Mutating a nanobody against a SnoaL-like protein from Cutaneotrichosporon

The target is a SnoaL-like domain-containing protein from the fungus Cutaneotrichosporon, and the sequence used may be just one domain of it.

Target sequence: MTNHNVSNINGDISPKISSLVQRLYSASDVGPAGHQHYVDLYAPDATLVMGPATFHGHDGILGWRQKGWEAVAGRTHICQGVFAGKNPNEVMMHGTVAYDMKDGTRKEGIEWAARLLTDGGDEPKIKFYQVFITQK

The binder is a nanobody (VHH) of 118 residues. Numbering runs sequentially along each chain and follows no antibody scheme.

Starting binder: QVQLVQSGGGLVQAGGSLRLSCAASVRDLSTFVMGWYRQAPGKQRELVADISTDGSTKYADSGKGRFTISRDNAKNTVYLQMNRLKPEDTAVYYCHAADVFLGIDEAWGQGTQVTVSS

The site on the target includes a loop around Pro52, strand residues such as Met50, Phe55, Tyr99 and Ile110, and a helix bearing Trp64, Lys67 and Glu70. At the start, the binder's Asp28 and Thr31 in CDR1 meet Lys67, its Val33 rests on Pro52, and its CDR3 runs across the site.

The structures and binding effects described here, however plausible, are predictions and have not been measured. Each candidate is made from, and compared with, the baseline, meaning the best design so far.

1. Introducing F101A into the binder is predicted to decrease its affinity for the target. Phe101 in CDR3 lies against the target's Phe55, Trp64 and Lys67, and with alanine there the complex cannot be modelled reliably. A methyl group probably cannot fill the space that the ring occupies among these large side chains. The starting design remains the baseline.

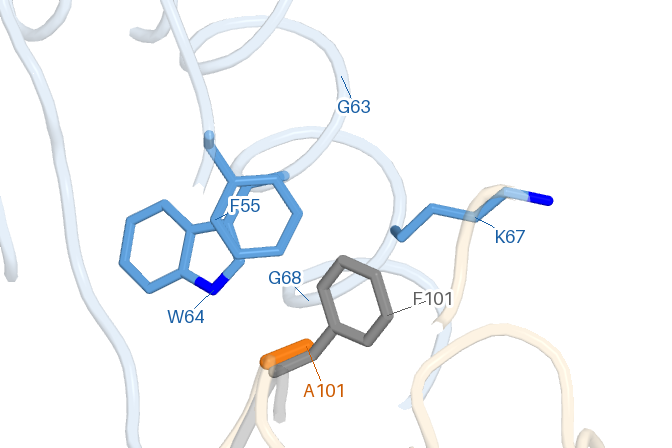
F101A beside the target's Phe55, Trp64 and Lys67, with the old side chain in gray, the new one in orange and target residues in blue. Each close-up shows one of several predicted models, with close polar atoms joined by dashes; a bond that most other predictions lack is treated as absent in the text.

2. With V33I/S52G/T53V/G103E, the binder likely ranks far below the baseline. Before mutation, its Val33 contacts the target's Pro52, its CDR2 residues Ser52 and Thr53 graze Ala53 and Phe55, and its Gly103 skims Met50, Ile133 and Gln135. No dependable pose emerges afterwards. A glutamate could be costly in such largely nonpolar surroundings, but the four mutations cannot be separated, and the set is dropped.

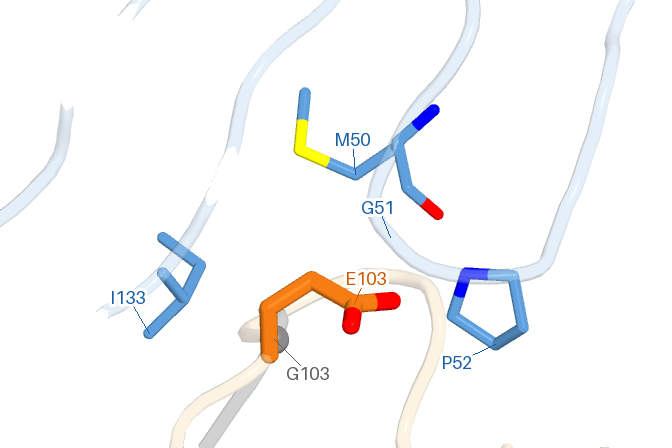
G103E near the target's Met50, Gly51, Pro52 and Ile133.

3. For this binder, T31D/V33L/V100L/L102I is expected to hinder binding severely. In the baseline, CDR3's Val100 covers the target's Pro52, Ala53 and Phe55, while Leu102 sits against Val72, Tyr99 and Met101. Their backbones hydrogen-bond to the target's Trp64 and Tyr99, respectively. The candidate's placement is uncertain, so new contacts cannot be read. Even swaps among aliphatic residues alter branching and reach, which may matter in a close fit, though no single mutation can be blamed.

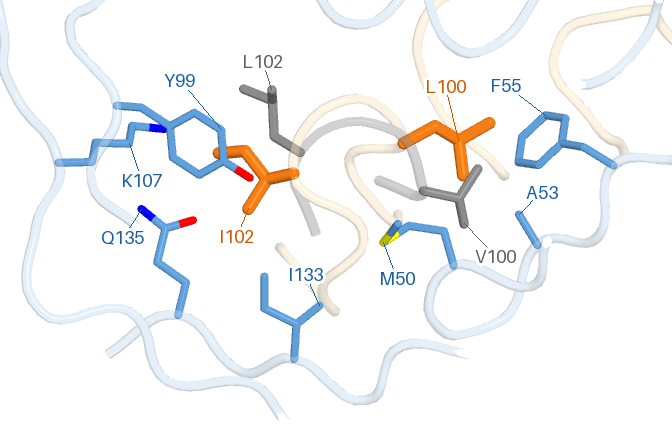
L102I and V100L among target residues including Ala53, Phe55 and Tyr99.

4. For the binder in complex with the target, T31D/V100I/L102M/D105T is modelled as an affinity-reducing change. It reshapes the same two CDR3 side chains, adds an acid beside the target's Lys67, and replaces the binder's Asp105, which only brushes Gln135. Again there is no trustworthy pose to show which mutation matters. The baseline stays as it is.

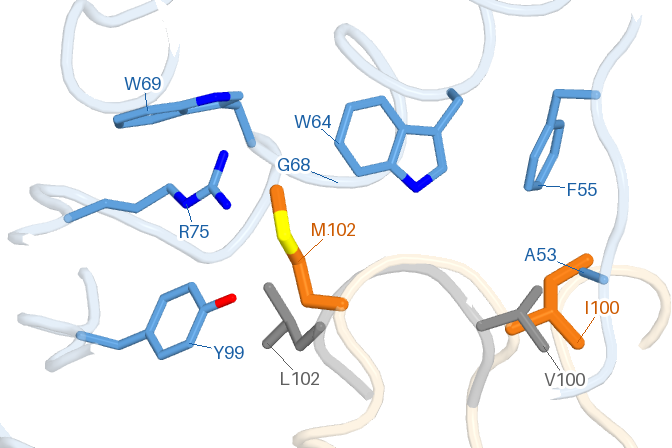
L102M and V100I with target residues including Phe55, Trp64 and Tyr99.

5. Per the model, binding after T31R moves upward from the baseline. Thr31 in CDR1 simply leans on the target's Lys67, whereas arginine hydrogen-bonds to that residue's backbone. The binder's Leu102 also gains contact with the target's Gly68. A polar group that can reach the helix plausibly helps to seat the loops. T31R is carried forward.

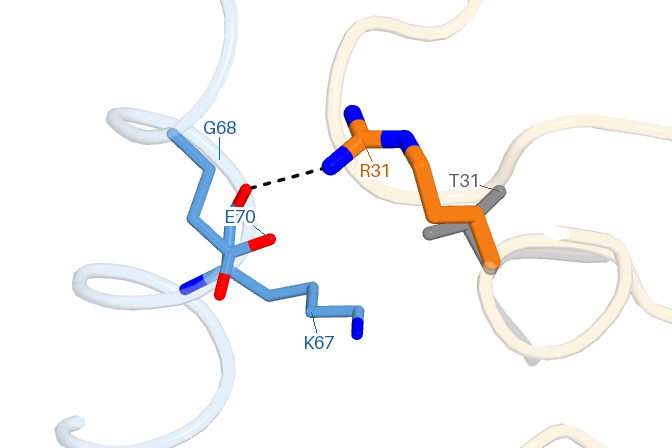
T31R beside the target's Lys67, Gly68 and Glu70.

6. The F101W variant is thought to leave this binder much less able to bind the target. The pose shifts: the new ring lies on the target's Tyr99 and Ile110, with a backbone hydrogen bond to Tyr99, in place of the old contacts with Phe55, Trp64 and Lys67. The binder's Asp28 also loses its salt bridge to Lys67. Tryptophan seems too bulky for the original space, and alanine seemed too small. Phe101 stays.

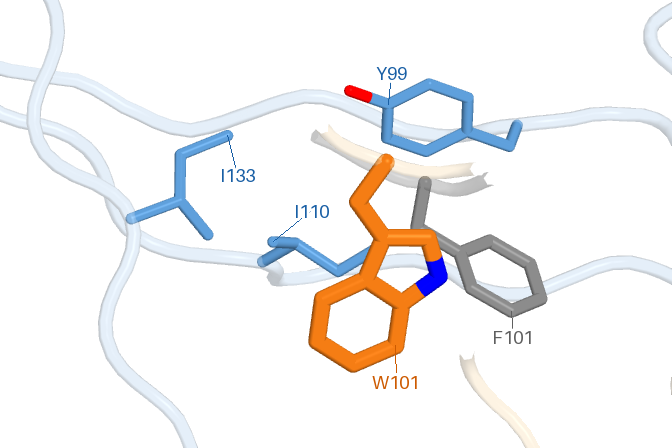
F101W with the target's Tyr99, Ile110 and Ile133, the old binder laid onto the new pose.

7. Introducing G103M into the binder leaves its predicted affinity about unchanged. Glycine at this CDR3 position hardly reaches the target, while methionine settles against Met50, Gly51 and Ile133. Its flexible, nonpolar chain looks well suited to that patch, and the contacts do not explain why no gain follows. The mutation is not adopted.

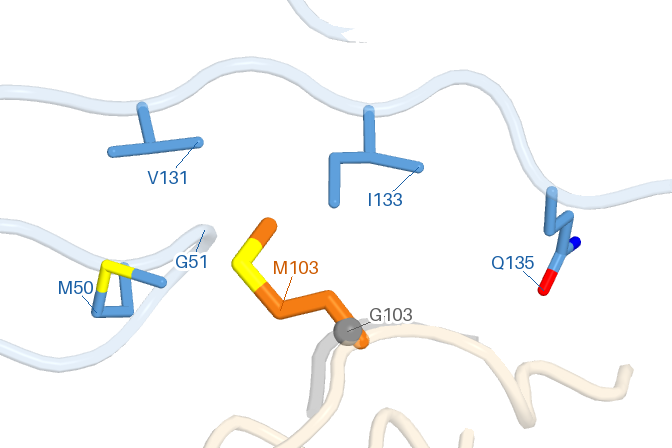
G103M against the target's Met50, Gly51 and Ile133.

8. With R31D, the binder likely ranks alongside the baseline. The hydrogen bond to the backbone of the target's Lys67 gives way to a salt bridge with its side chain, and one polar link apparently substitutes for the other. Position 31 therefore need not be positive, and aspartate there is unlikely to account by itself for candidates 3 and 4. Arg31 is retained.

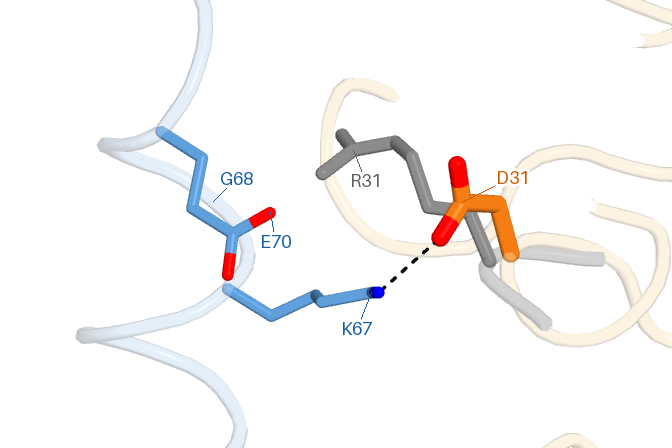
R31D beside the target's Lys67, Gly68 and Glu70.

9. For this binder, L29F/A98K/F101Y/G103M is predicted to help binding. Tyr101 keeps the ring contacts with the target's Phe55, Trp64 and Lys67 and extends to Gly68, which the binder's Leu102 no longer touches. Met103 again covers Met50, Gly51 and Ile133. In CDR3, Lys98 rests on the target's Pro52 as alanine did, and Ile104 gains a backbone hydrogen bond to Gln135. Position 29 in CDR1 makes no lasting contact before or after. Fuller packing may explain the gain, but G103M alone was neutral and the other mutations are not isolated. All four enter the baseline.

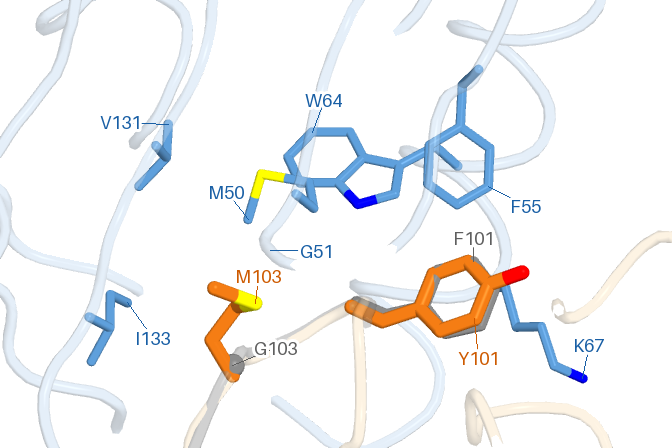
F101Y and G103M with target residues including Met50, Phe55, Trp64 and Ile133.

10. For the binder in complex with the target, M103A is computed to be a strongly affinity-reducing change. Alanine gives up the packing on the target's Met50 and Gly51 and only grazes Ile133. In CDR1, Asp28 and Ser30 lose their salt bridge and hydrogen bond to Lys67, although Arg31 pairs with the target's Glu70. Since glycine and methionine performed alike earlier, methionine's value may depend on the mutations that came with it, or glycine may offer backbone freedom that alanine lacks. Met103 stays.

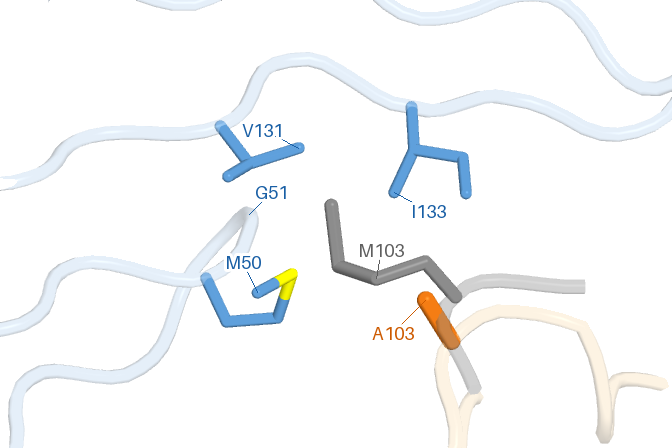
M103A near the target's Met50, Gly51 and Ile133.

11. Per the model, binding after V33L moves downward from the baseline. Valine in CDR1 touches both Pro52 and Ala53 of the target, while leucine keeps only Pro52. The shorter residue, branched close to the backbone, seems to fit this loop better, and it is kept.

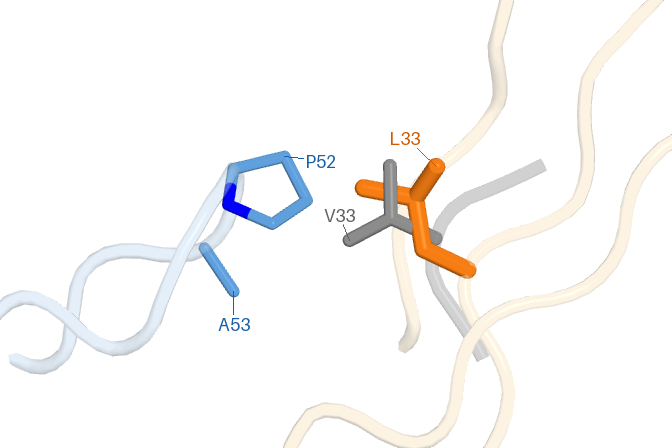
V33L beside the target's Pro52 and Ala53.

12. The D28G variant is thought to leave this binder less able to bind the target. Glycine removes the CDR1 salt bridge to the target's Lys67, and the binder's Arg31 loses its hydrogen bond to the same residue. Val100 picks up contact with the target's Met50, and an unfavorable approach to the like-charged Glu70 disappears, but these evidently do not compensate. Asp28 is retained.

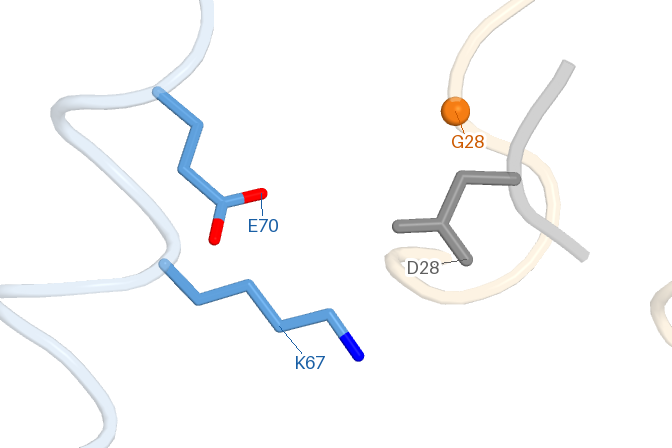
D28G near the target's Lys67 and Glu70.

13. Introducing R31K into the binder is expected to leave its affinity essentially unchanged. Arginine packs against the target's Lys67 and hydrogen-bonds to its backbone, whereas lysine makes only a glancing contact. That bond thus appears dispensable in this baseline. Arginine, aspartate and lysine can all carry a charge, but the contacts give no common reason why they perform alike. Arg31 remains.

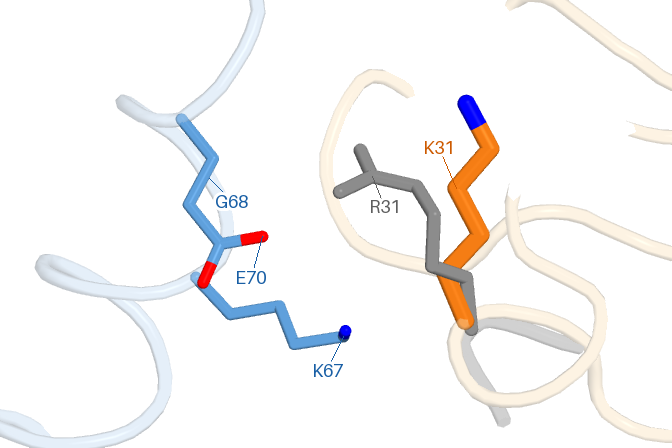
R31K beside the target's Lys67, Gly68 and Glu70.

14. With S30G/K58F/Y101F/I104L, the binder likely ranks below the baseline. Gly30 cannot make serine's hydrogen bond to the target's Lys67, and Phe58 in CDR2 loses lysine's faint contact with Pro52. Phe101 no longer reaches the target's Gly68, which Leu102 touches instead. Leu104 preserves isoleucine's contacts with Tyr99, Lys107, Ile110 and Gln135. Elsewhere, the binder's Arg31 loses its bond to Lys67 and its Val33 leaves Ala53. A looser hold on the helix is a plausible cause, but it cannot be assigned to one mutation, and none is kept.

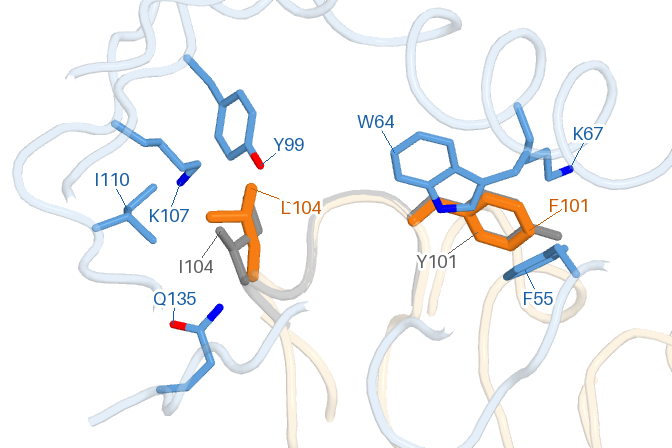
Y101F and I104L with target residues including Phe55, Trp64, Tyr99 and Ile110.

15. For this binder, T53V helps binding in the model. Threonine in CDR2 scarcely meets the target's Phe55, while valine packs against it. The two are nearly the same shape, so the gain probably comes from offering the aromatic ring a methyl group in place of a hydroxyl. T53V joins the baseline. It was also part of candidate 2, which shows how a combination can conceal a useful mutation.

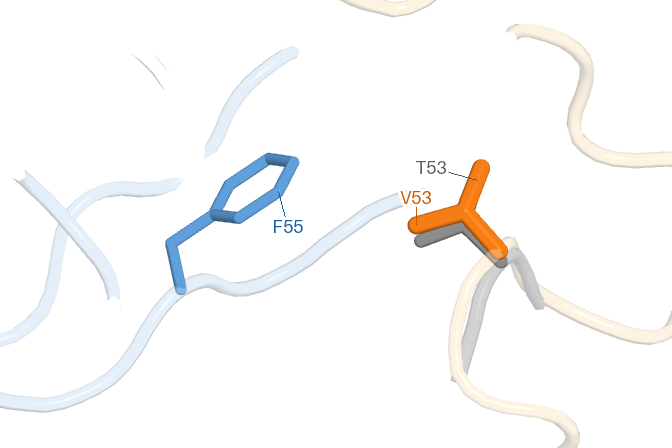
T53V beside the target's Phe55.

16. For the binder in complex with the target, D28E/D50W/Y101M/I104S is predicted to be a sharply affinity-reducing change. It lengthens the acid paired with the target's Lys67 and puts a large ring at CDR2 position 50, where aspartate just skirts Pro52. It also removes the aromatic ring beside Phe55 and Trp64, and substitutes a small polar residue for the isoleucine lying on Tyr99 and Ile110. Any of these could contribute, and no reliable pose is available to distinguish them. The set is discarded.

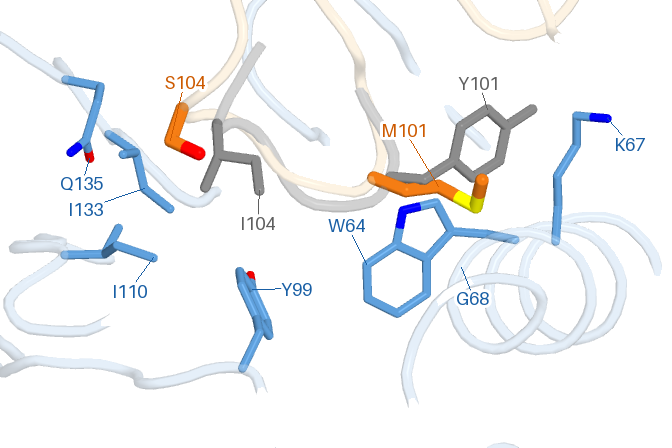
Y101M and I104S with target residues including Trp64, Tyr99 and Ile110, the variant laid onto the earlier design's pose.

17. Per the model, binding after D50N moves neither up nor down to any clear degree. The binder's Asp50 is only marginally in contact with the target's Pro52, and asparagine makes no persistent contact. The charge at this edge of the interface seems to matter little. Asp50 stays.

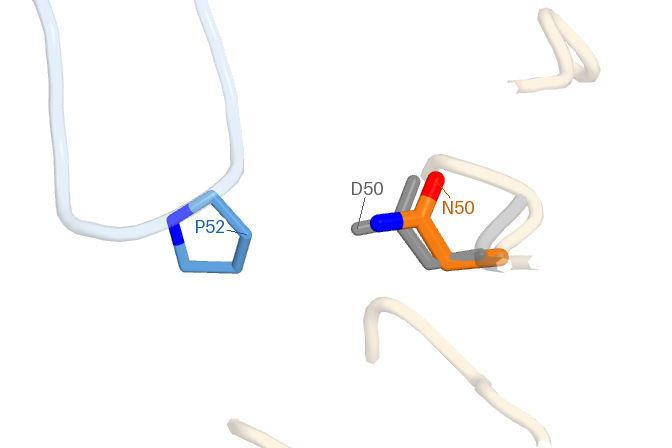
D50N near the target's Pro52.

18. The D28E/R31K/K58I/L102F variant is thought to leave this binder far less able to bind the target. It alters two CDR1 partners of the target's Lys67, the peripheral Lys58, and the leucine nestled against the target's Val72, Tyr99 and Met101. The resulting complex cannot be placed with confidence. R31K alone was neutral earlier, so crowding by phenylalanine or a misplaced glutamate is a likelier explanation, though neither is isolated. The baseline is unchanged.

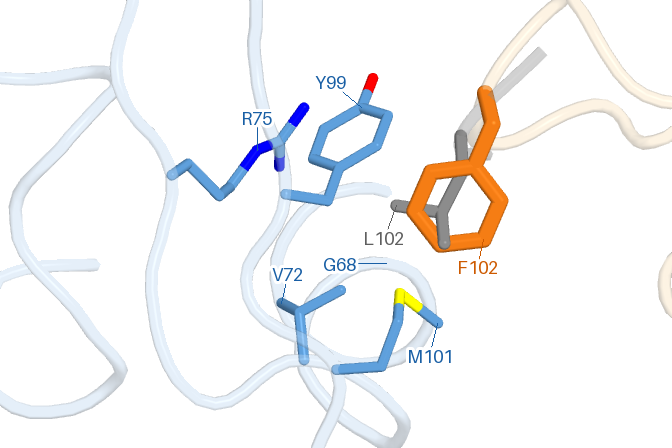
L102F with target residues including Val72, Tyr99 and Met101, the variant laid onto the earlier design's pose.

The best design overall is candidate 15, which carries L29F/T31R/T53V/A98K/F101Y/G103M. It is predicted to bind far better than the starting nanobody, and its interface is modelled with confidence.

Final binder: QVQLVQSGGGLVQAGGSLRLSCAASVRDFSRFVMGWYRQAPGKQRELVADISVDGSTKYADSGKGRFTISRDNAKNTVYLQMNRLKPEDTAVYYCHAKDVYLMIDEAWGQGTQVTVSS

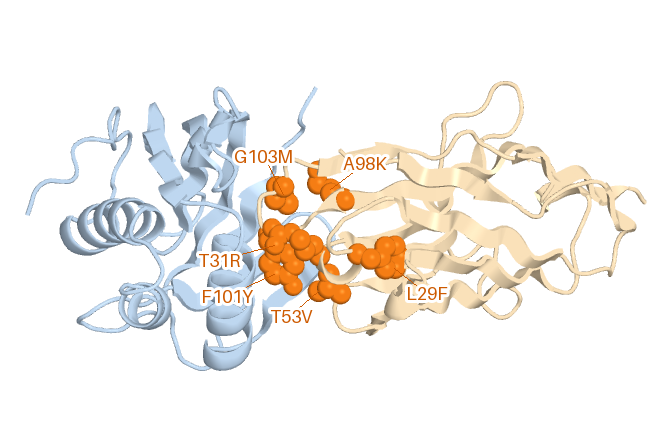
The whole final complex, with the target in pale blue, the binder in pale orange and the side chains that differ from the start as orange spheres.

The predictions favor a binder whose CDR3 lays closely fitted, mostly nonpolar side chains across this site. Position 101 suits a single aromatic ring, tyrosine in the best design, against the target's Phe55, Trp64 and Lys67. Val100 and Leu102 supply both packing and backbone hydrogen bonds, and Ile104 covers the target's Tyr99 and Ile110, although these three were only ever changed in combinations. In the final setting, Met103 is favored against the target's Met50, Gly51 and Ile133, while Lys98 rests on Pro52 and hydrogen-bonds to the backbone of Ile133.

Around that core, the predictions favor compact valines at binder positions 33 and 53, facing the target's Pro52 loop and Phe55. They also favor polar CDR1 partners for the target's Lys67, notably Asp28, accompanied by Ser30. Position 31 does better with arginine than threonine and tolerates aspartate or lysine, and position 50 accepts aspartate or asparagine. The changes to avoid are alanine or tryptophan at 101, alanine at 103, leucine at 33 and glycine at 28, along with combinations that reshape the side chains at 100 and 102.